# Fitting a nanobody to a charged helical surface of a GreA/GreB domain protein

A surface that intersperses glutamates and glutamines with leucines poses a chemical problem: a binder must cover the hydrophobic patches without stranding the polar groups between them. The target here, a bacterial transcription elongation factor GreA/GreB C-terminal domain-containing protein, presents such a surface, mostly on helices, to a 116-residue nanobody. All structures and effects on binding are computed, and none has been checked by experiment.

Target sequence: MVMIDLKQKIEKEIRSVDRQIKQTATERDESATPMESQHDQTRQVANQLYNSLLEERKKLMELRGGLSKYHSVFSMLNTVDGSTRKYFIVPNGLGGTEEEGVTLLSEKTPLAKNLSGKIVGNEFEINGQKLRIKKIEENV

Starting nanobody: EVQLVESGGGLVQAGGSLRLFCAASGFSIKKSPMAWLRQAPGKRREWVALIIKGGVISYADSVKDRFTISRDNAKNTVSLQMNSLKPEDTAIYFCARIESVSDILWGQGTQVTVSS

Structure prediction before any mutation:
Amino acid sequence: MVMIDLKQKIEKEIRSVDRQIKQTATERDESATPMESQHDQTRQVANQLYNSLLEERKKLMELRGGLSKYHSVFSMLNTVDGSTRKYFIVPNGLGGTEEEGVTLLSEKTPLAKNLSGKIVGNEFEINGQKLRIKKIEENV
Amino acid sequence: EVQLVESGGGLVQAGGSLRLFCAASGFSIKKSPMAWLRQAPGKRREWVALIIKGGVISYADSVKDRFTISRDNAKNTVSLQMNSLKPEDTAIYFCARIESVSDILWGQGTQVTVSS
């Protein structure tokens, strides 16, 4: 049983994005004064950043709502050297760290893509390593 | 030292392609919004493309479907693939890190010249 709280991680990211949205909106409003008309580049950048952050926020909200599909933790055996590692496939942006002995693996990586749809006992080769799925357990 | 260094500019015929690179040092590009802007002779600097931390990408209408911004976190670089180049794309292209509207780090720029 693995207990990694993806919802909390996404909510932290949403709070960070919300702070950036507020800061960008404030700076955009300040650049719009008549005395700052020569700063069209500043307002243009602010508008694009603001709109991109709003889009990012929407994607994070949707991801938070769809977390049920990220639940499997893979215990992998390297059949050449006998080593084992645990991987939890997570949304892109949350990968690249290790928690409680489990490597958080971005779904966009080649390894994550190779794991999709496979079951215990399946083997595959990636980056010159032969890997076998030893166990699949649930992240609670 | 925190800096951005652009490369890959040059002279190209209309319809051609170029790939620009922006190497960052002193900070990690994955944590900040990164952008390309350009300035044609006698014109204001204009936004071209933006990629933010979460991977959302946006483009100016004039370059949409012809230019592609990408980020290589391992090499700490941002790139701009420019296809189907037109003479109006002639400009100095700048890479920027945008921490906030008031906190923008600029590169020195790289010249792109598109001959008709």

Numbering is sequential along each chain, not by an antibody scheme. Mutated positions belong to the binder, and their contact partners to the target. Each round is compared with the reference, the best design so far. Because mutations come in threes, explanations are inferences.

## Round 1

In CDR1, lysine 30 goes to arginine and proline 33 to isoleucine; in CDR2, glycine 54 goes to phenylalanine. The lysine has no stable contact, the proline rests on Leu49, and the glycine grazes Glu56. The combination is predicted to be beneficial and becomes the reference.

The phenylalanine packs against Glu13, Glu56, Leu60, Leu63, Gly93 and Leu94, and forms backbone hydrogen bonds with Glu56 and Lys59. The arginine hydrogen-bonds to the Gly95 backbone, while the isoleucine stays on Leu49. Filling a leucine-lined pocket plausibly outweighs the packing lost elsewhere on Gln41, Val45 and Gln48.

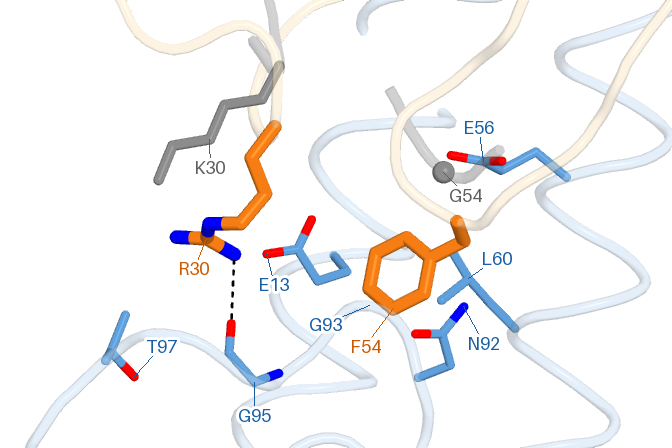
Glycine 54 to phenylalanine and lysine 30 to arginine (old side chains gray, new orange), with target Glu13, Glu56, Leu60 and Gly95 in blue. The close-ups each come from a single predicted structure, whose polar contacts are dashed; the discussion ignores those that don't recur across predictions.

## Round 2

The mutations are glycine 55 to asparagine and, in CDR3, serine 100 to glycine and valine 101 to glutamate. Glycine 55 skims Glu56 and Lys59, the serine hydrogen-bonds to Glu27, and the valine packs on Glu27, Thr42 and Ala46. The result is predicted to be strongly deleterious.

The new glutamate sits close to Glu27, and both binder serines, 100 and 102, lose their hydrogen bonds to that residue. Repulsion between carboxylates is a likely cause. The asparagine makes only glancing contact.

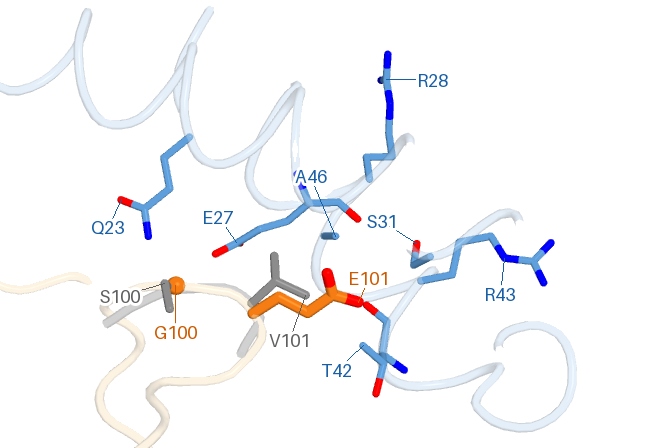
Valine 101 to glutamate and serine 100 to glycine, with target Gln23, Glu27, Thr42 and Ala46.

## Round 3

Phenylalanine 54 to arginine changes the pocket residue, and valine 101 to proline changes one whose backbone bonds to Glu27. Valine 56, lying on Ser52, Glu55 and Glu56, goes to isoleucine. Together they are predicted to be deleterious.

The arginine forms salt bridges with Glu13 and Glu56 but misses Leu63 and Leu94, suggesting that charge cannot replace hydrophobic burial. Proline, lacking an amide hydrogen, loses the backbone bond, although binder Ser102 gains one. The isoleucine adds contact with Lys59.

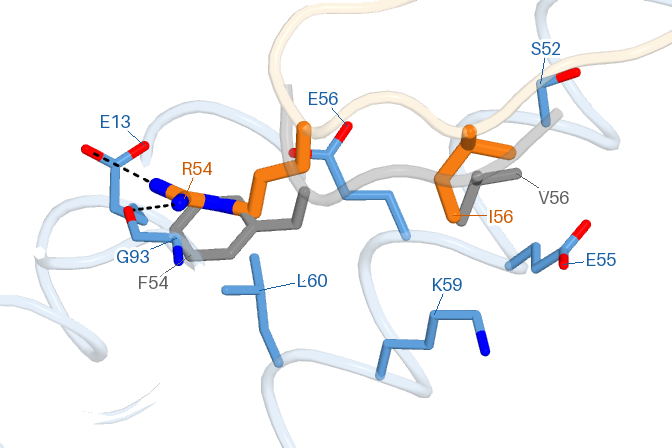
Phenylalanine 54 to arginine and valine 56 to isoleucine, with target Glu13, Glu56, Lys59 and Leu60.

## Round 4

This round takes arginine 30 to asparagine, glycine 55 to isoleucine and valine 56 to proline. The original residues bond to Gly95, skim Glu56 and Lys59, and cover Ser52, Glu55 and Glu56, respectively. A strongly deleterious effect is predicted.

Neither asparagine nor proline holds a stable contact, while the isoleucine meets Lys59. Consecutive branched and cyclic residues may also strain CDR2.

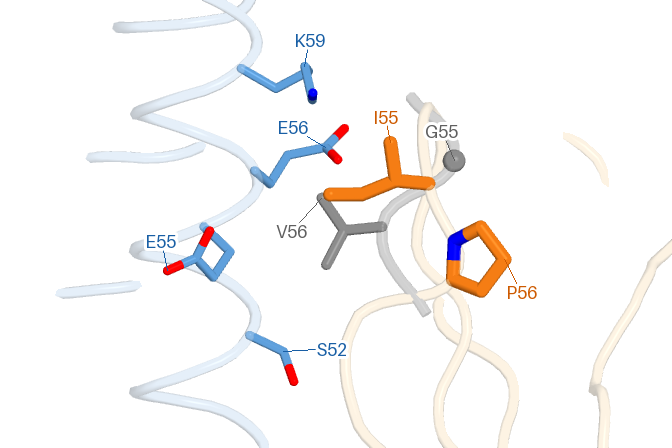
Valine 56 to proline and glycine 55 to isoleucine, with target Ser52, Glu55, Glu56 and Lys59.

## Round 5

Lysine 53 to tryptophan replaces a salt-bridge partner of Glu13. It comes with valine 56 to arginine, beside Ser52 and Glu56, and serine 100 to lysine, at a hydrogen bond to Glu27. The set is predicted to be strongly deleterious.

No reliable binding geometry emerges, so contacts cannot explain the result. Nearby acids evidently do not guarantee a gain from added positive charge.

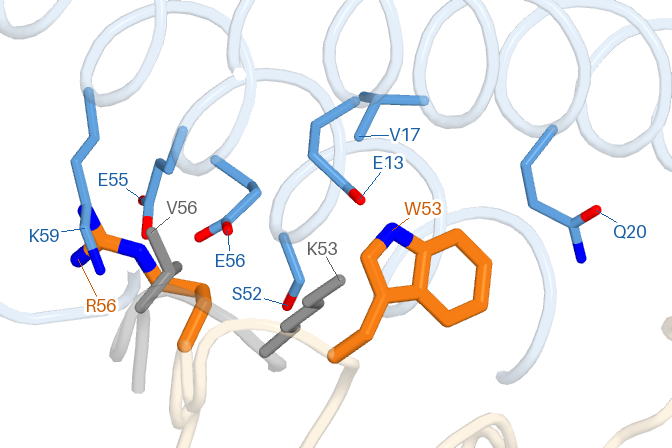
Valine 56 to arginine and lysine 53 to tryptophan, with target Glu13, Ser52 and Glu56.

## Round 6

Isoleucine 33 to leucine and lysine 53 to arginine are conservative mutations facing Leu49 and Glu13. Glycine 55 to leucine adds bulk near Glu56 and Lys59. The prediction is deleterious.

Both conservative replacements keep their partners, and the arginine adds hydrogen bonds to Ser16 and Gln20. Leucine 55 packs on Glu56, Lys59 and Leu60, but binder Phe54 stops packing on Glu56. The added bulk may disturb its seating.

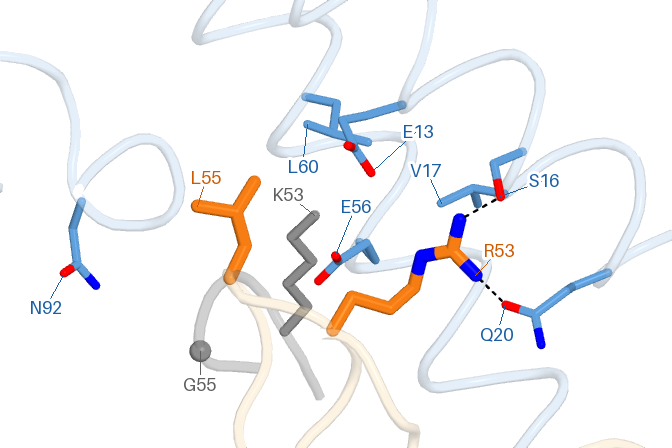
Lysine 53 to arginine and glycine 55 to leucine, with target Glu13, Ser16, Gln20, Glu56 and Leu60.

## Round 7

Phenylalanine 54 to leucine, in the pocket, accompanies valine 101 to isoleucine and serine 102 to threonine, both at hydrogen bonds to Glu27. These mutations are predicted to be deleterious.

The isoleucine preserves the valine's contacts, but the threonine loses its hydrogen bond. The leucine falls short of Leu63 and Leu94, so hydrophobicity without sufficient reach seems inadequate.

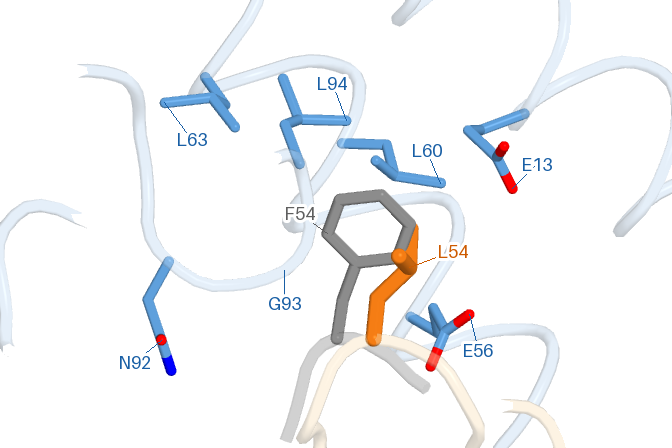
Phenylalanine 54 to leucine, with target Leu60, Leu63, Gly93 and Leu94.

## Round 8

The pocket residue changes from phenylalanine 54 to threonine. Isoleucine 98, which brushes Leu49, goes to phenylalanine, and serine 102, bonded to Glu27, goes to arginine. The outcome is predicted to be strongly deleterious.

The complex cannot be placed with confidence. A small polar threonine would probably leave the pocket unfilled, but no contacts are available to confirm this.

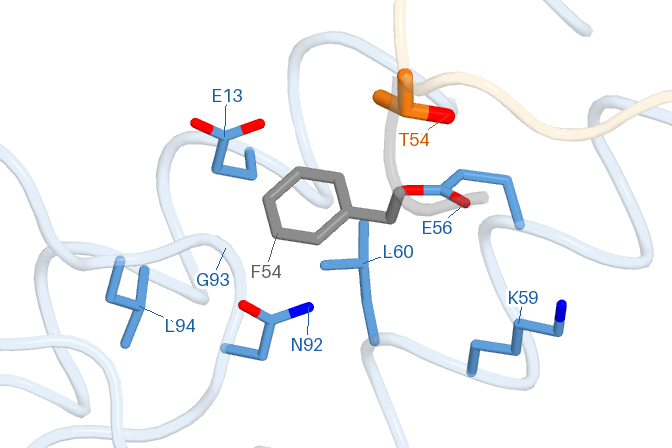
Phenylalanine 54 to threonine, with target Glu13, Glu56, Leu60 and Leu94.

## Round 9

Three neighbors change: lysine 53 to glutamine, phenylalanine 54 to tryptophan and glycine 55 to glutamate. In the reference they pair with Glu13, fill the pocket, and skim Glu56 and Lys59. Their replacement is predicted to be deleterious.

The tryptophan retains the pocket leucines and reaches Ile10, and the glutamate forms a salt bridge with Lys108. However, the salt bridge to Glu13 and the backbone bonds at position 54 disappear, which may cost more than is gained.

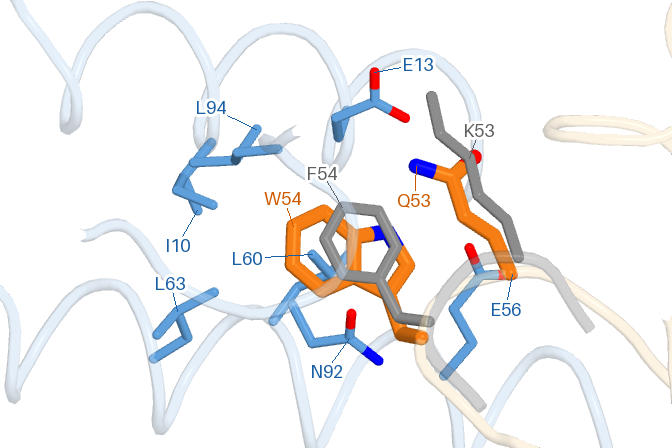
Phenylalanine 54 to tryptophan and lysine 53 to glutamine, with target Ile10, Glu13, Leu60 and Leu63.

## Round 10

Arginine 30 to phenylalanine and lysine 53 to arginine alter the partners of Gly95 and Glu13. Leucine 50, lightly touching Gln48, Leu49 and Ser52, goes to isoleucine. A deleterious effect is predicted.

The salt bridge survives and the isoleucine packs on Gln48. The new ring rests on Gly93 without bonding to Gly95, and binder Phe54 loses its backbone bond to Glu56. These missing hydrogen bonds may explain the decline.

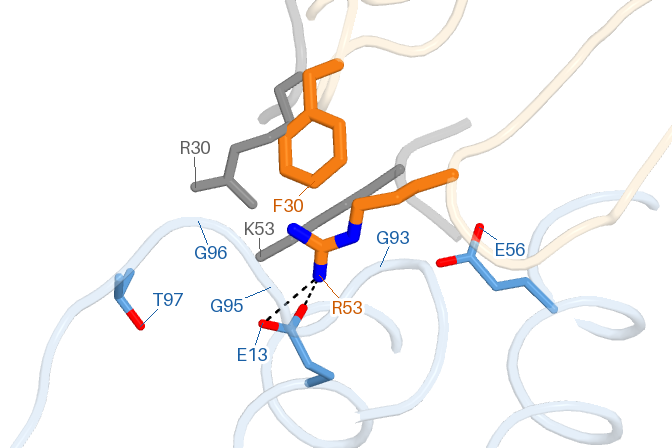
Lysine 53 to arginine and arginine 30 to phenylalanine, with target Glu13, Gly93 and Gly95.

## Round 11

The mutations are isoleucine 33 to threonine against Leu49, phenylalanine 54 to tryptophan in the pocket, and valine 56 to leucine against Ser52, Glu55 and Glu56. They are predicted to be strongly deleterious.

No dependable pose is found, leaving the cause unresolved. Tryptophan occupies the pocket in round 9, so its size alone is an unlikely explanation.

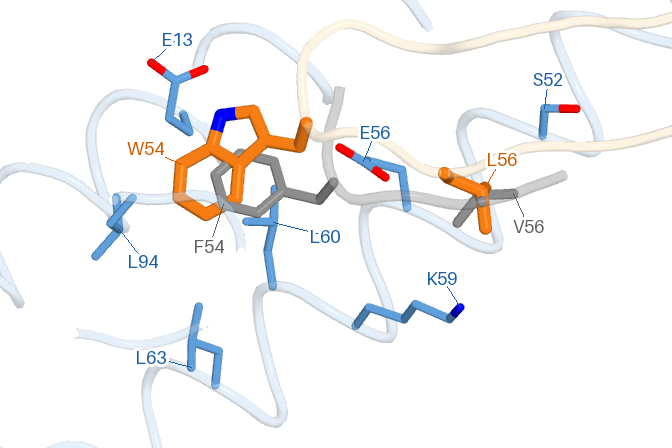
Phenylalanine 54 to tryptophan and valine 56 to leucine, with target Ser52, Glu56, Leu60 and Leu63.

## Round 12

Isoleucine 52 to leucine changes the residue covering Ser52, Leu53 and Glu56. It is joined by valine 56 to threonine, against Ser52, Glu55 and Glu56, and serine 102 to arginine, at the hydrogen bond to Glu27. The combination is predicted to be beneficial, and all three carry into the new reference.

The leucine keeps the same partners. Threonine, shaped like valine, preserves the packing while adding side-chain and backbone hydrogen bonds to Glu56. The arginine lies along Glu27 and forms a salt bridge with Glu30. The gain probably comes from satisfying acidic groups without sacrificing fit. Round 8 also contains this arginine, but there the pocket phenylalanine is absent.

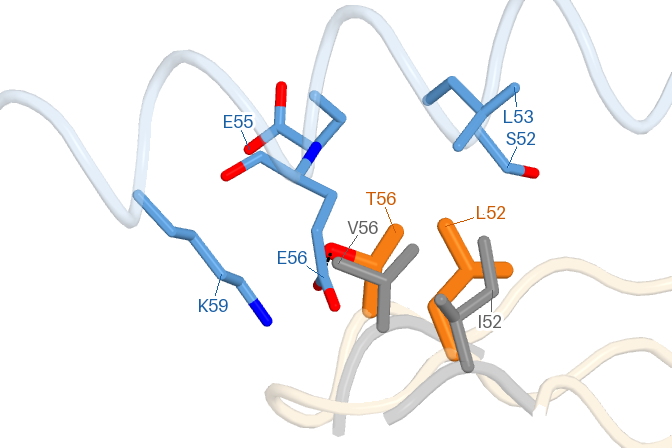
Valine 56 to threonine and isoleucine 52 to leucine, with target Ser52, Leu53, Glu55 and Glu56.

## Round 13

Phenylalanine 54 to leucine recurs in the pocket, now with serine 58 to arginine and arginine 102 to tyrosine. The latter two positions bond to Ser52 and Glu30. This variant is predicted to be deleterious.

The leucine again misses Leu63 and Leu94, and the tyrosine packs on Glu27 and Thr42 but forfeits the salt bridge. A new bridge from position 58 to Glu55 apparently does not compensate.

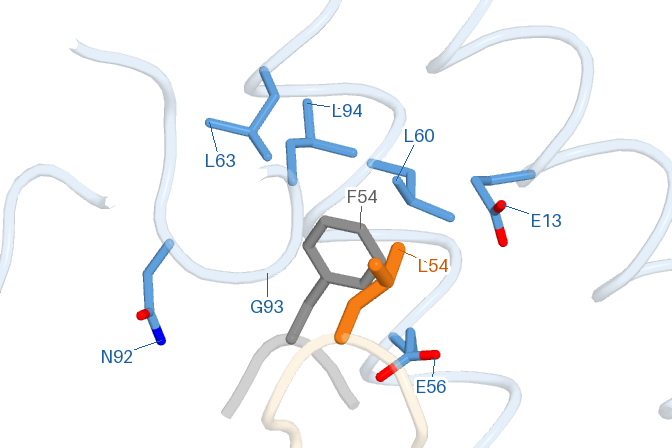
Phenylalanine 54 to leucine, with target Glu56, Leu60, Leu63 and Leu94.

## Round 14

This round takes arginine 30 to isoleucine, leucine 52 to phenylalanine and glycine 55 to leucine. The arginine bonds to Gly95, the leucine covers Ser52, Leu53 and Glu56, and the glycine backbone now bonds to Lys59. The prediction is strongly deleterious.

Both bonds vanish. The ring reaches Leu49, but binder Thr56 and Ser58 lose their hold on target Ser52, suggesting that bulk displaces CDR2.

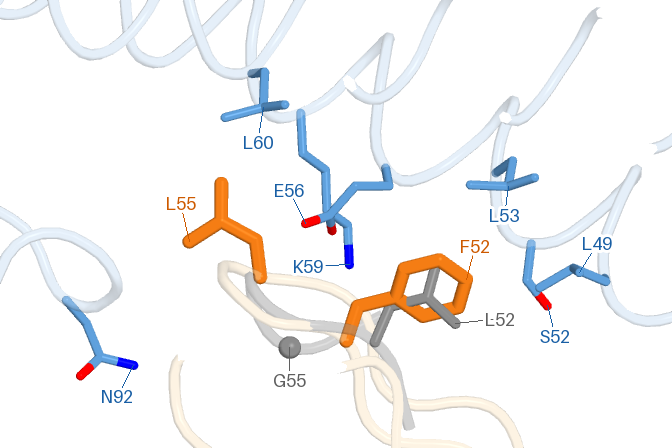
Leucine 52 to phenylalanine and glycine 55 to leucine, with target Leu49, Ser52, Glu56 and Lys59.

## Round 15

Leucine 52 to tyrosine, over Ser52, Leu53 and Glu56, accompanies valine 101 to threonine, against Glu27, Thr42, Val45 and Ala46. Isoleucine 104, without stable contacts, goes to valine. The set is predicted to be strongly deleterious.

The tyrosine leaves Ser52 for Val17 and Gln20, and binder Lys53 loses its backbone bond to Glu56, as in round 14. The threonine gains a hydrogen bond to Glu27 but loses packing on it and Thr42, while position 104 stays unengaged. Poorer fit probably outweighs the new bonds.

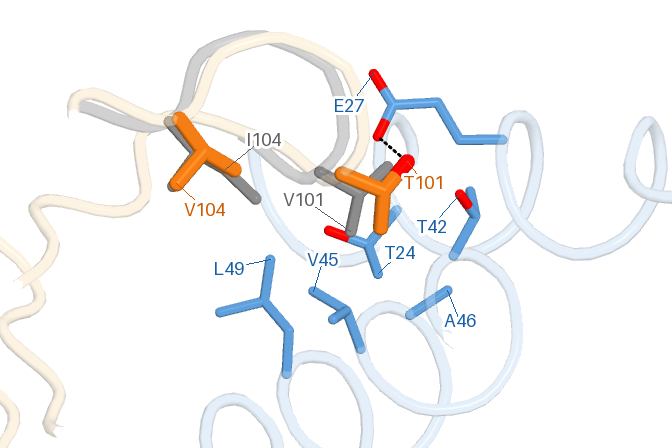
Valine 101 to threonine and isoleucine 104 to valine, with target Glu27, Thr42, Val45 and Ala46.

## What the target asks of a binder

The best design is that of round 12, which retains the round 1 mutations. It is predicted to be a large improvement on the start, with moderate confidence in the modeled interface.

Final nanobody: EVQLVESGGGLVQAGGSLRLFCAASGFSIRKSIMAWLRQAPGKRREWVALILKFGTISYADSVKDRFTISRDNAKNTVSLQMNSLKPEDTAIYFCARIESVRDILWGQGTQVTVSS

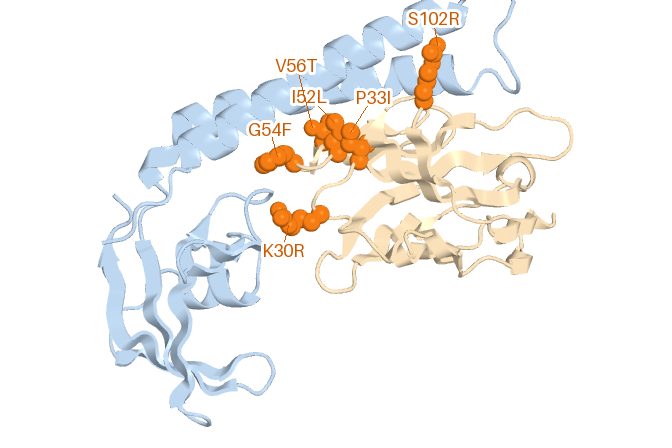
The final complex, with the target pale blue, the binder pale orange and side chains that differ from the start as orange spheres.

The predictions favor an interface centered on CDR2: phenylalanine at binder position 54 for the pocket of Leu60, Leu63 and Leu94, flanked by lysine 53 for Glu13 and a compact glycine 55. Leucine 52 and threonine 56 supply aliphatic packing and hydrogen bonding around target Glu56. Outside this loop, the favored binder residues are isoleucine 33 on Leu49, valine 101 on Thr42, Val45 and Ala46, and arginines 30 and 102 reaching Gly95 and Glu30.

Although no mutation is tested alone, the predictions disfavor replacing phenylalanine 54, adding a side chain at 55, placing an aromatic ring at 52 or putting an acid beside Glu27. Polar contacts appear most useful when the existing packing is preserved.